# Designing a nanobody against a Brevibacillus DUF2187 protein

A phenylalanine on a beta strand, with a methionine next to it, marks this site on the target, a DUF2187 domain-containing protein from Brevibacillus. All structures and effects here come from computation, not experiment.

Target sequence, possibly one domain of the protein: MKKEIGQKVKVCTDLEFMDQMITSGTVGIIEGTQKGSNGLRDYVKVKVADIQMDIPAEDFENQFSYVTEQKDKNGKG

Starting nanobody, 126 residues: QVQLQESGGGLVQPGGSLRLSCAASGFTDDDYYSYWVRQAPEKGLEWVSTINWDGSTTYYKDSVKGRFTVSRDNAKNTLYLQMNSLKPEDAAQYYCAKQRSLFARPRGGIGRFDYRGQGTQVTVSS

This is the structural model for those sequences.
């Protein structure tokens, strides 16, 4: 699991949070991860549009993609 | 299907306290975020507070921070809003709502998912 604090991600679909719509493509930053308790799911803490959210790990894997800030046109390693 | 019933409203003087409850029934493993929203006469819906599915993270509108506390008891499928230091501007019909998913929200999704019950009235009068 490569969910490092400070890693940039983007939302792959529109989401609604706190009576707000956050459109797909909005860039966020991973701020942490946490194991669930009492049989609840693990989650990833992300900040998107200046809003900190707790995302269940399964939804994070399905609904976010990683963004690199560096040019990686020559991704030969 | 999820059904929500709010209770605990009433008449209180400024500076007083009330504790709202929201009893939920239905599927619980689809519960991600739960909300308190309110509506005063001649106003639109106003977001008040949000809590995540295990209660570990809470969010508040700035005007209620420090006065309101949202909590949940998952064994009882119940959401709470403790309201202290009530002001006349807090008077409103209060609703709880559940958000089934943050993602893949269809454009056909209706705003009424933000209202799951009939609401409970909070009146603050001096």
């Amino acid at each position: 699991m490569k969910k490092e604090i400070g890693q940039k991600v983007k939302v792959c679909t529109d989401l609604e949070f706190m009576d707000q719509m956050i459109t797909s493509g909005t860039v966020g930053i991973i701020e942490g991860t946490q194991k669930g308790s009492n049989g609840l799911r693990d989650y990833v803490k992300v900040k998107v549009a200046d809003i900190q959210m707790d995302i269940p790990a399964e939804d994070f894997e399905n609904q976010f993609s990683y963004v690199t800030e560096q040019k990686d046109k020559n991704g030969k390693g | 299907q999820v059904q929500l019933q709010e209770s605990g409203g009433g008449l209180v003087q400024p500076g007083g306290s009330l504790r709202l409850s929201c009893a939920a029934s239905g599927f619980t493993d689809d519960d991600y975020y739960s909300y308190w929203v309110r509506q005063a006469p001649e106003k639109g819906l106003e977001w008040v507070s949000t809590i995540n599915w295990d209660g570990s993270t809470t969010y508040y509108k700035d005007s209620v921070k420090g006065r309101f506390t949202v909590s949940r008891d998952n064994a009882k499928n119940t959401l709470y809003l403790q309201m202290n230091s009530l002001k006349p501007e807090d008077a409103a019909q209060y609703y709880c709502a559940k958000q089934r998913s943050l993602f893949a929200r269809p454009r056909g999704g209706i705003g009424r998912f933000d209202y799951r019950g009939q609401g409970t009235q909070v009146t603050v009068s001096s």

Numbering runs sequentially along each chain, not by an antibody scheme. At the start, the binder surrounds target Phe17 and Met18 with residues from its three binding loops, CDR1 to CDR3, and with its framework Trp47. Every edit is in the binder. Each round builds on the best design so far, called the reference, and is compared with it.

## Round 1

Does p.Thr57Leu + p.Leu102Tyr improve binding to the target? Binder Thr57 hydrogen-bonds to target Asp54. Binder Leu102 pairs backbones with target Glu16 and rests against Phe17 and Ile55.

Prediction: No, it makes binding worse.

No reliable pose emerges. Leucine cannot make threonine's side-chain hydrogen bond, and tyrosine may crowd the paired backbones, so either edit could be responsible.

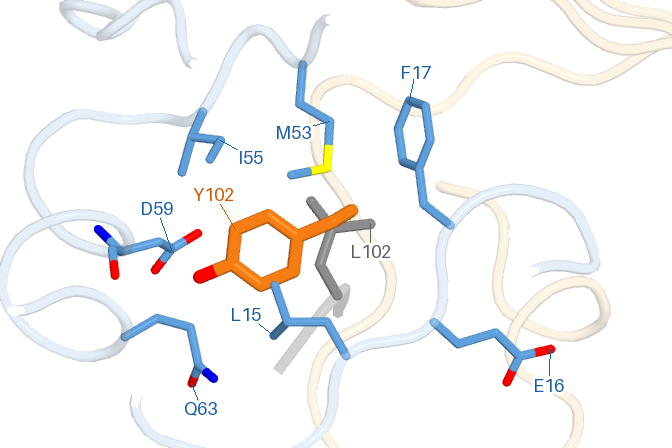
Close-up of p.Leu102Tyr, old side chain gray and new one orange, with target residues including Glu16, Phe17 and Ile55 in blue. Dashes in these pictures mark polar contacts in a single prediction; the description keeps to bonds found in a majority of the models.

## Round 2

Is binding lost with p.Gln99Trp + p.Leu102Tyr? Both original CDR3 residues hydrogen-bond to the backbone of target Glu16.

Prediction: Yes, binding declines.

The new contacts are uncertain. Two larger rings may keep the loop from lying close to the target strand.

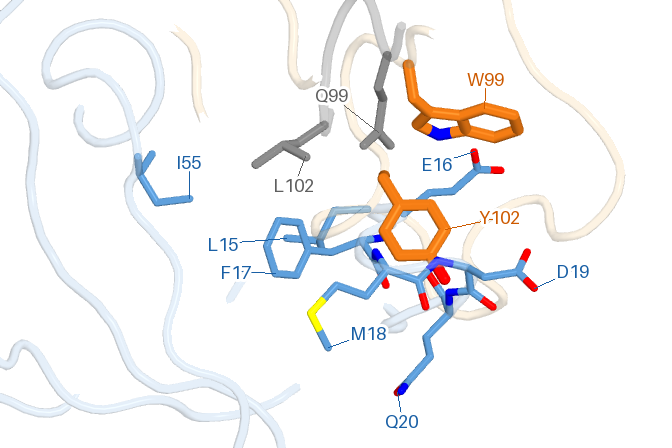
The edits p.Gln99Trp + p.Leu102Tyr, overlaid on the reference pose near target Glu16, Phe17 and Met18.

## Round 3

Should I expect p.Tyr59Arg + p.Arg105Asp to boost binding? Binder Tyr59 lies against target Phe17 and Met18 and hydrogen-bonds to the target's Gln52 backbone. Binder Arg105 has no lasting contact.

Prediction: No, expect a decline.

The binder's placement is unresolved. Charged arginine is plausibly a poor substitute for a ring on this nonpolar patch, though the charge reversal in CDR3 may also matter.

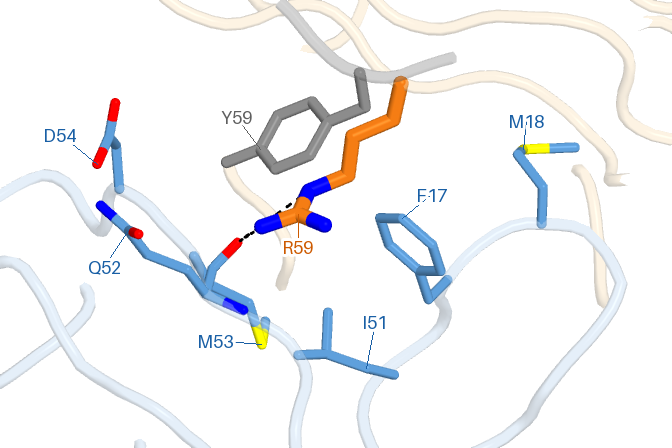
The p.Tyr59Arg edit beside target Phe17, Met18 and Gln52.

## Round 4

Does p.Tyr35Arg + p.Asn52Glu improve binding? Binder Tyr35 presses on target Met18 and hydrogen-bonds to its backbone, while binder Asn52 only grazes target Asp54.

Prediction: No, it makes binding far worse.

Without a dependable pose, the reasons are tentative: arginine may bury a charge beside the methionine, and glutamate may repel the aspartate.

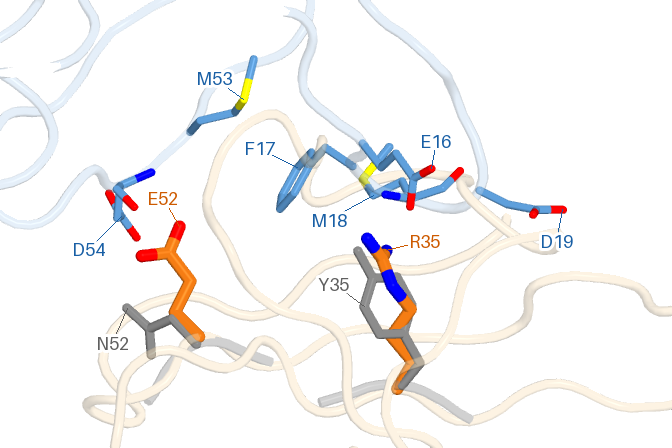
The edits p.Tyr35Arg + p.Asn52Glu, overlaid on the reference pose near target Met18 and Asp54.

## Round 5

Is binding lost with p.Asp31Trp + p.Arg107Ser? Neither Asp31 in CDR1 nor Arg107 in CDR3 touches the target consistently.

Prediction: No, it's roughly preserved.

The replacements make no lasting contacts either, which probably explains the tolerance. The starting design remains the reference.

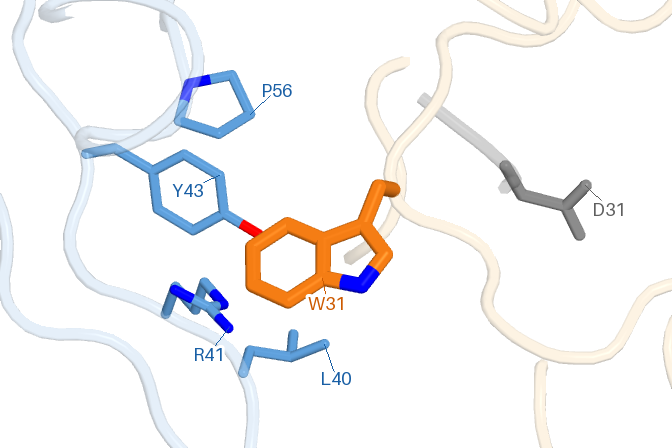
The p.Asp31Trp edit with target Leu40, Arg41 and Tyr43.

## Round 6

Should I expect p.Leu102His + p.Phe113Ile to boost binding? Binder Leu102 meets target Glu16, Phe17 and Ile55, whereas Phe113, later in CDR3, has no regular target partner.

Prediction: No, expect a steep decline.

The complex cannot be modelled with confidence. Histidine may be too polar for leucine's place, and the lost phenylalanine may have supported the loop's shape.

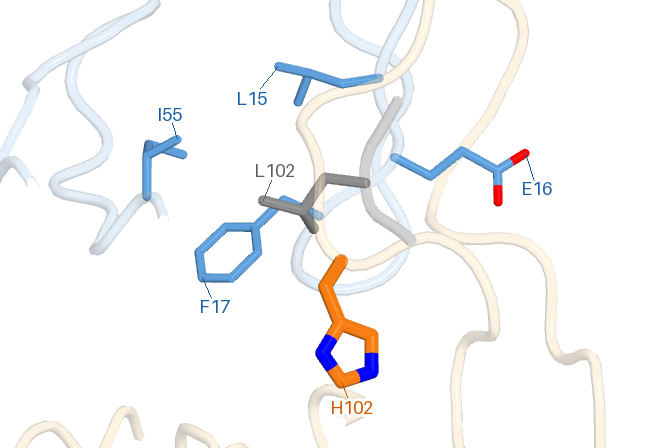
The p.Leu102His edit, overlaid on the reference pose near target Glu16, Phe17 and Ile55.

## Round 7

Does p.Ser56Phe + p.Phe113Arg improve binding? Ser56 in CDR2 and Phe113 in CDR3 both lack stable target contacts.

Prediction: No, it makes binding much worse.

No clear pose results, and contacts do not explain the drop. Both variants replacing binder Phe113 fare badly, hinting at a structural role, but neither isolates it.

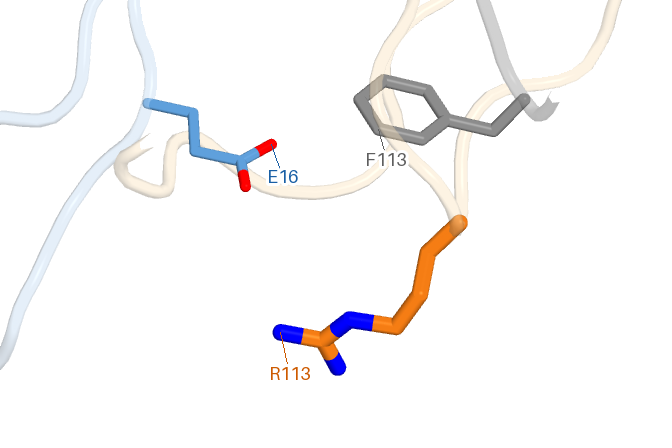
The p.Phe113Arg edit, overlaid on the reference pose with target Glu16.

## Round 8

Is binding lost with p.Tyr35Asn + p.Asp114Tyr? Binder Tyr35 holds target Met18 through packing and a hydrogen bond. Binder Asp114 has no persistent contact.

Prediction: Yes, binding declines.

The arrangement is uncertain. Asparagine, like arginine earlier, lacks the ring that seems to suit the methionine, although the second edit may contribute.

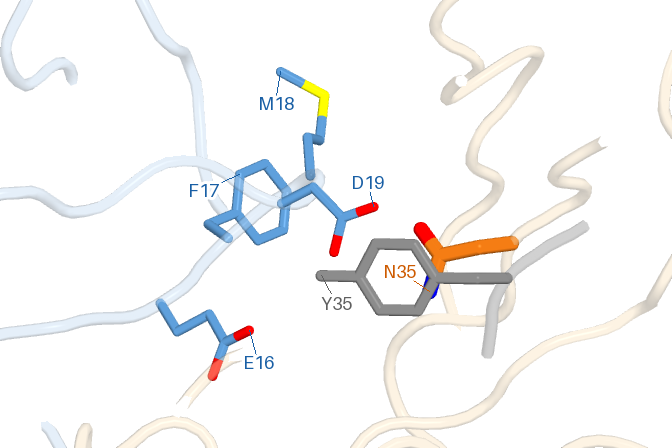
The p.Tyr35Asn edit beside target Phe17, Met18 and Asp19.

## Round 9

Should I expect p.Tyr33Ser + p.Asn52Lys to boost binding? Binder Tyr33 sits against target Phe17 and hydrogen-bonds to the backbone of target Asp54, a residue that binder Asn52 brushes.

Prediction: No, expect a decline.

No trustworthy pose shows whether lysine reaches the aspartate. Serine is probably too short to do either of tyrosine's jobs.

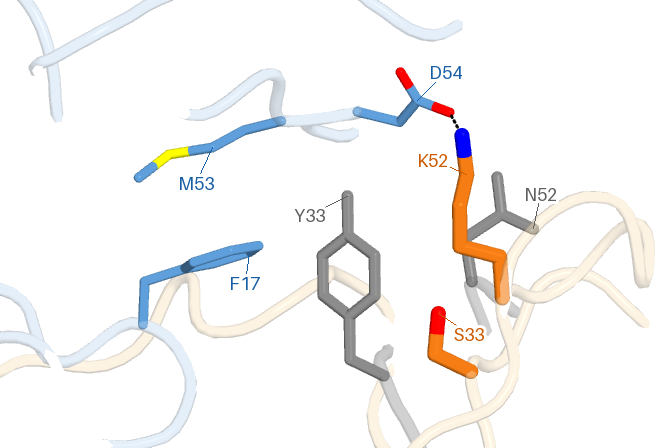
The edits p.Tyr33Ser + p.Asn52Lys with target Phe17, Met53 and Asp54.

## Round 10

Does p.Tyr32Ile + p.Arg105Val improve binding? Neither Tyr32 in CDR1 nor Arg105 in CDR3 steadily engages the target in this reference.

Prediction: No, it makes binding worse.

The pose is unresolved and the contacts offer no explanation. The branched side chains might alter loop shape.

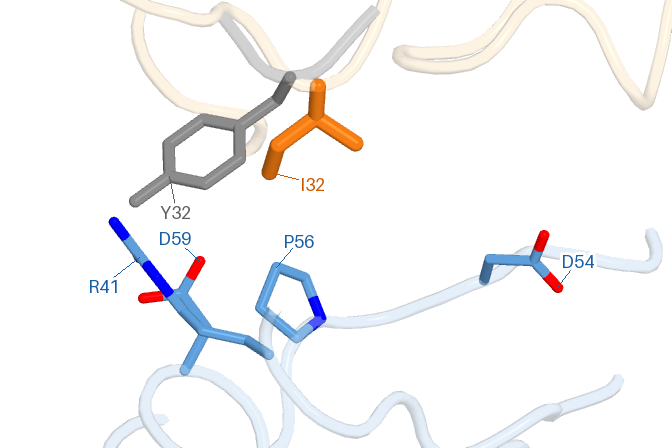
The p.Tyr32Ile edit with target Arg41, Asp54 and Pro56.

## Round 11

Is binding lost with p.Tyr32Phe + p.Tyr59Asp? Binder Tyr32 has no fixed partner, while binder Tyr59 touches target Phe17, Met18 and Gln52.

Prediction: Yes, binding declines sharply.

New contacts cannot be assigned. As in round 3, a charge replaces the ring at binder position 59, suggesting that this patch suits neither sign of charge.

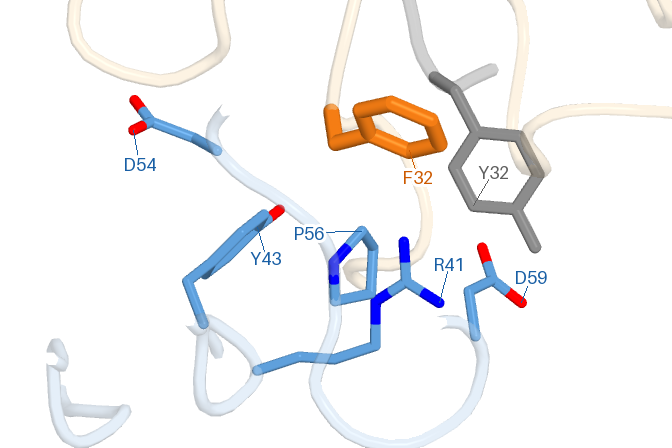
The p.Tyr32Phe edit with target Tyr43, Asp54 and Pro56.

## Round 12

Should I expect p.Trp53Phe + p.Arg107Ser to boost binding? Trp53 in CDR2 leans on target Leu40 and Tyr43. Binder Arg107 makes no sustained contact.

Prediction: Yes, a boost is likely, and this variant becomes the reference.

Binder Phe53 keeps both partners and adds target Asp54. Binder Asp29, Leu102 and Phe103 gain packing on target Gly39, Leu15 and Val11, respectively. The smaller ring may let the binder settle closer. It is the likelier cause, though unproven, since Ser107 finds no partner and appeared in the neutral round 5.

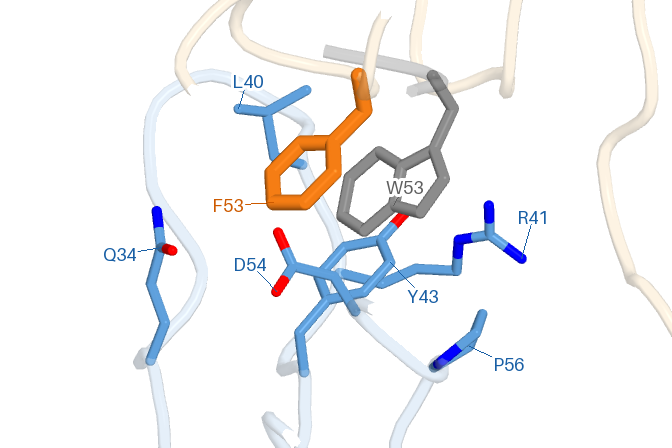
The p.Trp53Phe edit beside target Leu40, Tyr43 and Asp54.

## Round 13

Does p.Phe53Asp + p.Phe103His improve binding? Binder Phe53 touches target Leu40, Tyr43 and Asp54. Phe103 in CDR3 nestles among target Val11, Leu15, Asp59, Gln63 and Phe64.

Prediction: No, it makes binding worse.

The new Asp53 hydrogen-bonds to target Tyr43, but His103 only skims target Asp14, Leu15 and Gln63. CDR1 also loses contacts while CDR2 gains others. The gains probably cannot repay the lost nonpolar packing.

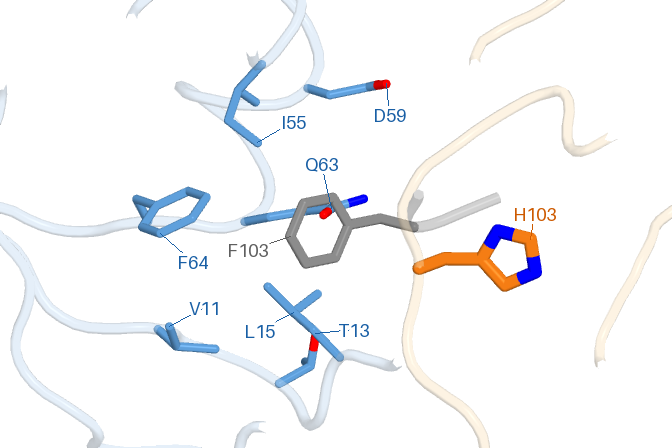
The p.Phe103His edit among target Val11, Leu15, Gln63 and Phe64.

## Round 14

Is binding lost with p.Asp31Trp + p.Ser34Met? In the current reference, binder Asp31 touches target Leu40, hydrogen-bonds to target Arg41 and Tyr43, and forms a salt bridge with that arginine. Binder Ser34 has no stable contact.

Prediction: No, it's gained, and both edits join the reference.

Neither new residue touches the target consistently. Instead, binder Asp30 takes up target Leu40 and Arg41, salt bridge included, and binder Arg100 no longer sits close to the like-charged Arg41. Relief from that repulsion may help. Since p.Asp31Trp was part of a neutral pair earlier, Met34 or the changed background may matter.

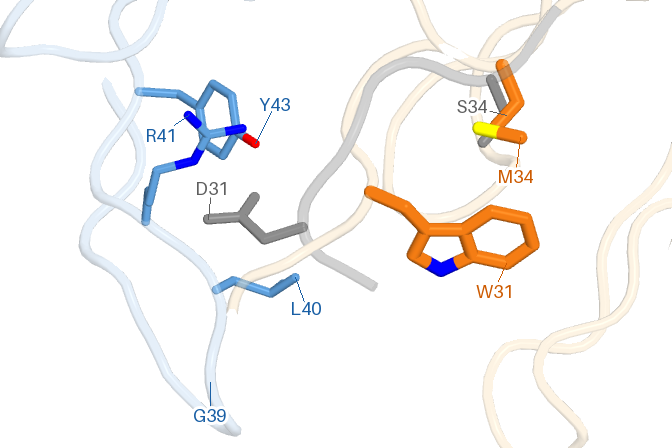
The edits p.Asp31Trp + p.Ser34Met with target Leu40, Arg41 and Tyr43.

## Round 15

Should I expect p.Tyr33Gln + p.Ser101Gly to boost binding? Binder Tyr33 still spans target Phe17 and the Asp54 backbone. Binder Ser101 has no regular partner.

Prediction: No, expect a large decline.

No convincing pose forms. Glutamine, like serine before it, removes an aromatic partner for target Phe17, a plausible cost. Glycine may also loosen CDR3.

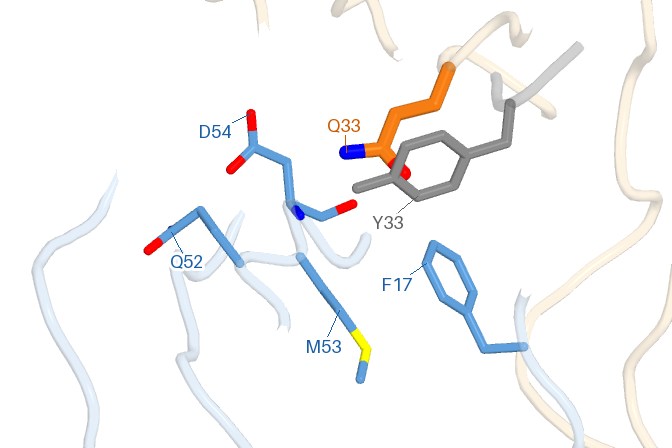
The p.Tyr33Gln edit beside target Phe17 and Asp54.

## Round 16

Does p.Tyr32Phe + p.Arg112Pro improve binding? Binder Tyr32 now lies against target Tyr43, Asp54 and Pro56 and hydrogen-bonds to that aspartate's backbone. Binder Arg112 hydrogen-bonds to the backbone of target Met18.

Prediction: No, it makes binding worse.

Binder Phe32 keeps only target Pro56, Pro112 rests on target Glu16, and binder Asp30 loses packing and hydrogen bonds. Neither new side chain can donate a hydrogen bond, which may explain the decline.

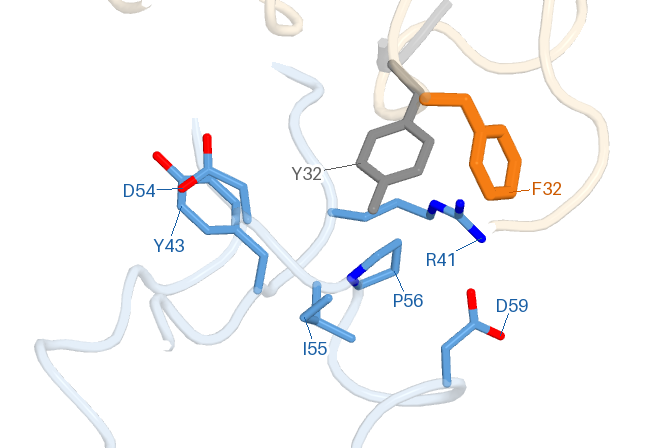
The p.Tyr32Phe edit near target Tyr43, Asp54 and Pro56.

## Round 17

Is binding lost with p.Asp29Phe + p.Asp30Ile? In CDR1, Asp29 just reaches target Arg41. Binder Asp30 forms a salt bridge with that arginine, hydrogen-bonds to its backbone and to target Tyr43, and touches target Leu40.

Prediction: No, it's gained, making this the new reference.

Binder Ile30 lies against target Gly39 and Leu40, while Phe29 finds no lasting partner. Binder Trp31 now hydrogen-bonds to the target's Gly39 backbone and rests on Arg41. Binder Phe53 picks up target Pro56 as binder Tyr32 loses contacts. Nonpolar packing may suit this target loop better than the acidic pair does.

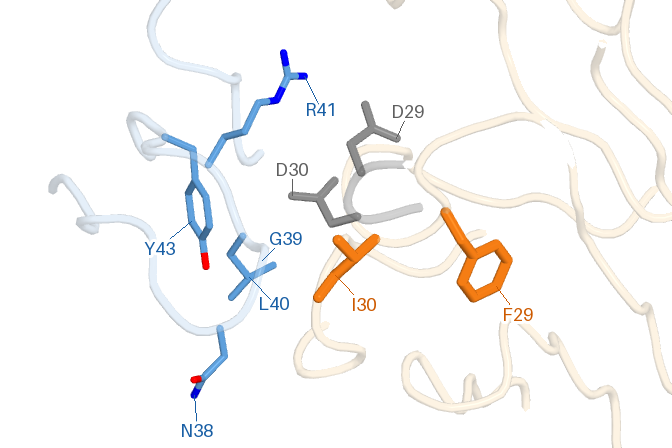
The edits p.Asp29Phe + p.Asp30Ile with target Gly39, Leu40 and Arg41.

## The final design

The best design overall comes from round 17 and carries p.Asp29Phe + p.Asp30Ile + p.Asp31Trp + p.Ser34Met + p.Trp53Phe + p.Arg107Ser. Its predicted binding is far better than the starting design's, with moderate confidence in the modelled interface.

Final sequence: QVQLQESGGGLVQPGGSLRLSCAASGFTFIWYYMYWVRQAPEKGLEWVSTINFDGSTTYYKDSVKGRFTVSRDNAKNTLYLQMNSLKPEDAAQYYCAKQRSLFARPSGGIGRFDYRGQGTQVTVSS

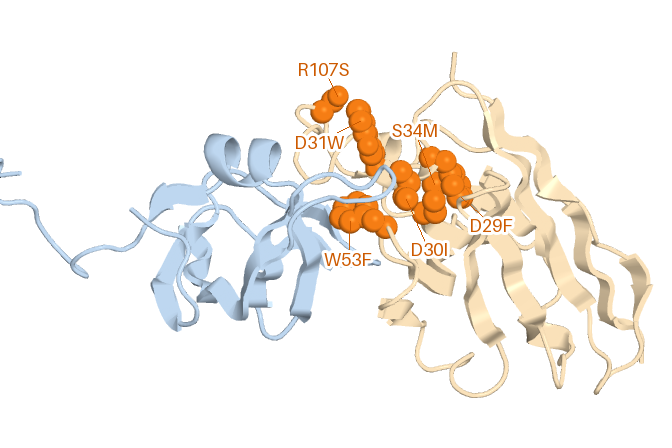
The whole final complex, with the target pale blue, the binder pale orange and side chains that differ from the start as orange spheres.

## What this target wants

Because edits came in pairs, preferences at single positions are inferences. The predictions favor an aromatic surround for target Phe17 and Met18: binder Tyr33, Tyr35 and Tyr59, which both pack and hydrogen-bond to target backbone, alongside the unedited Trp47. In CDR3, they favor Gln99 and Leu102 along the target's Glu16 backbone, and Phe103 in the largely nonpolar pocket around target Leu15 and Phe64.

Room for improvement appears around target Gly39 to Tyr43. There the predictions favor phenylalanine over tryptophan or aspartate at binder position 53, and a less acidic CDR1 with nonpolar Ile30 and aromatic Trp31.

They disfavor trading the core tyrosines for charged or smaller polar residues, placing polar rings at binder positions 102 or 103, and replacing binder Tyr32 or Phe113, even where these show no consistent contact.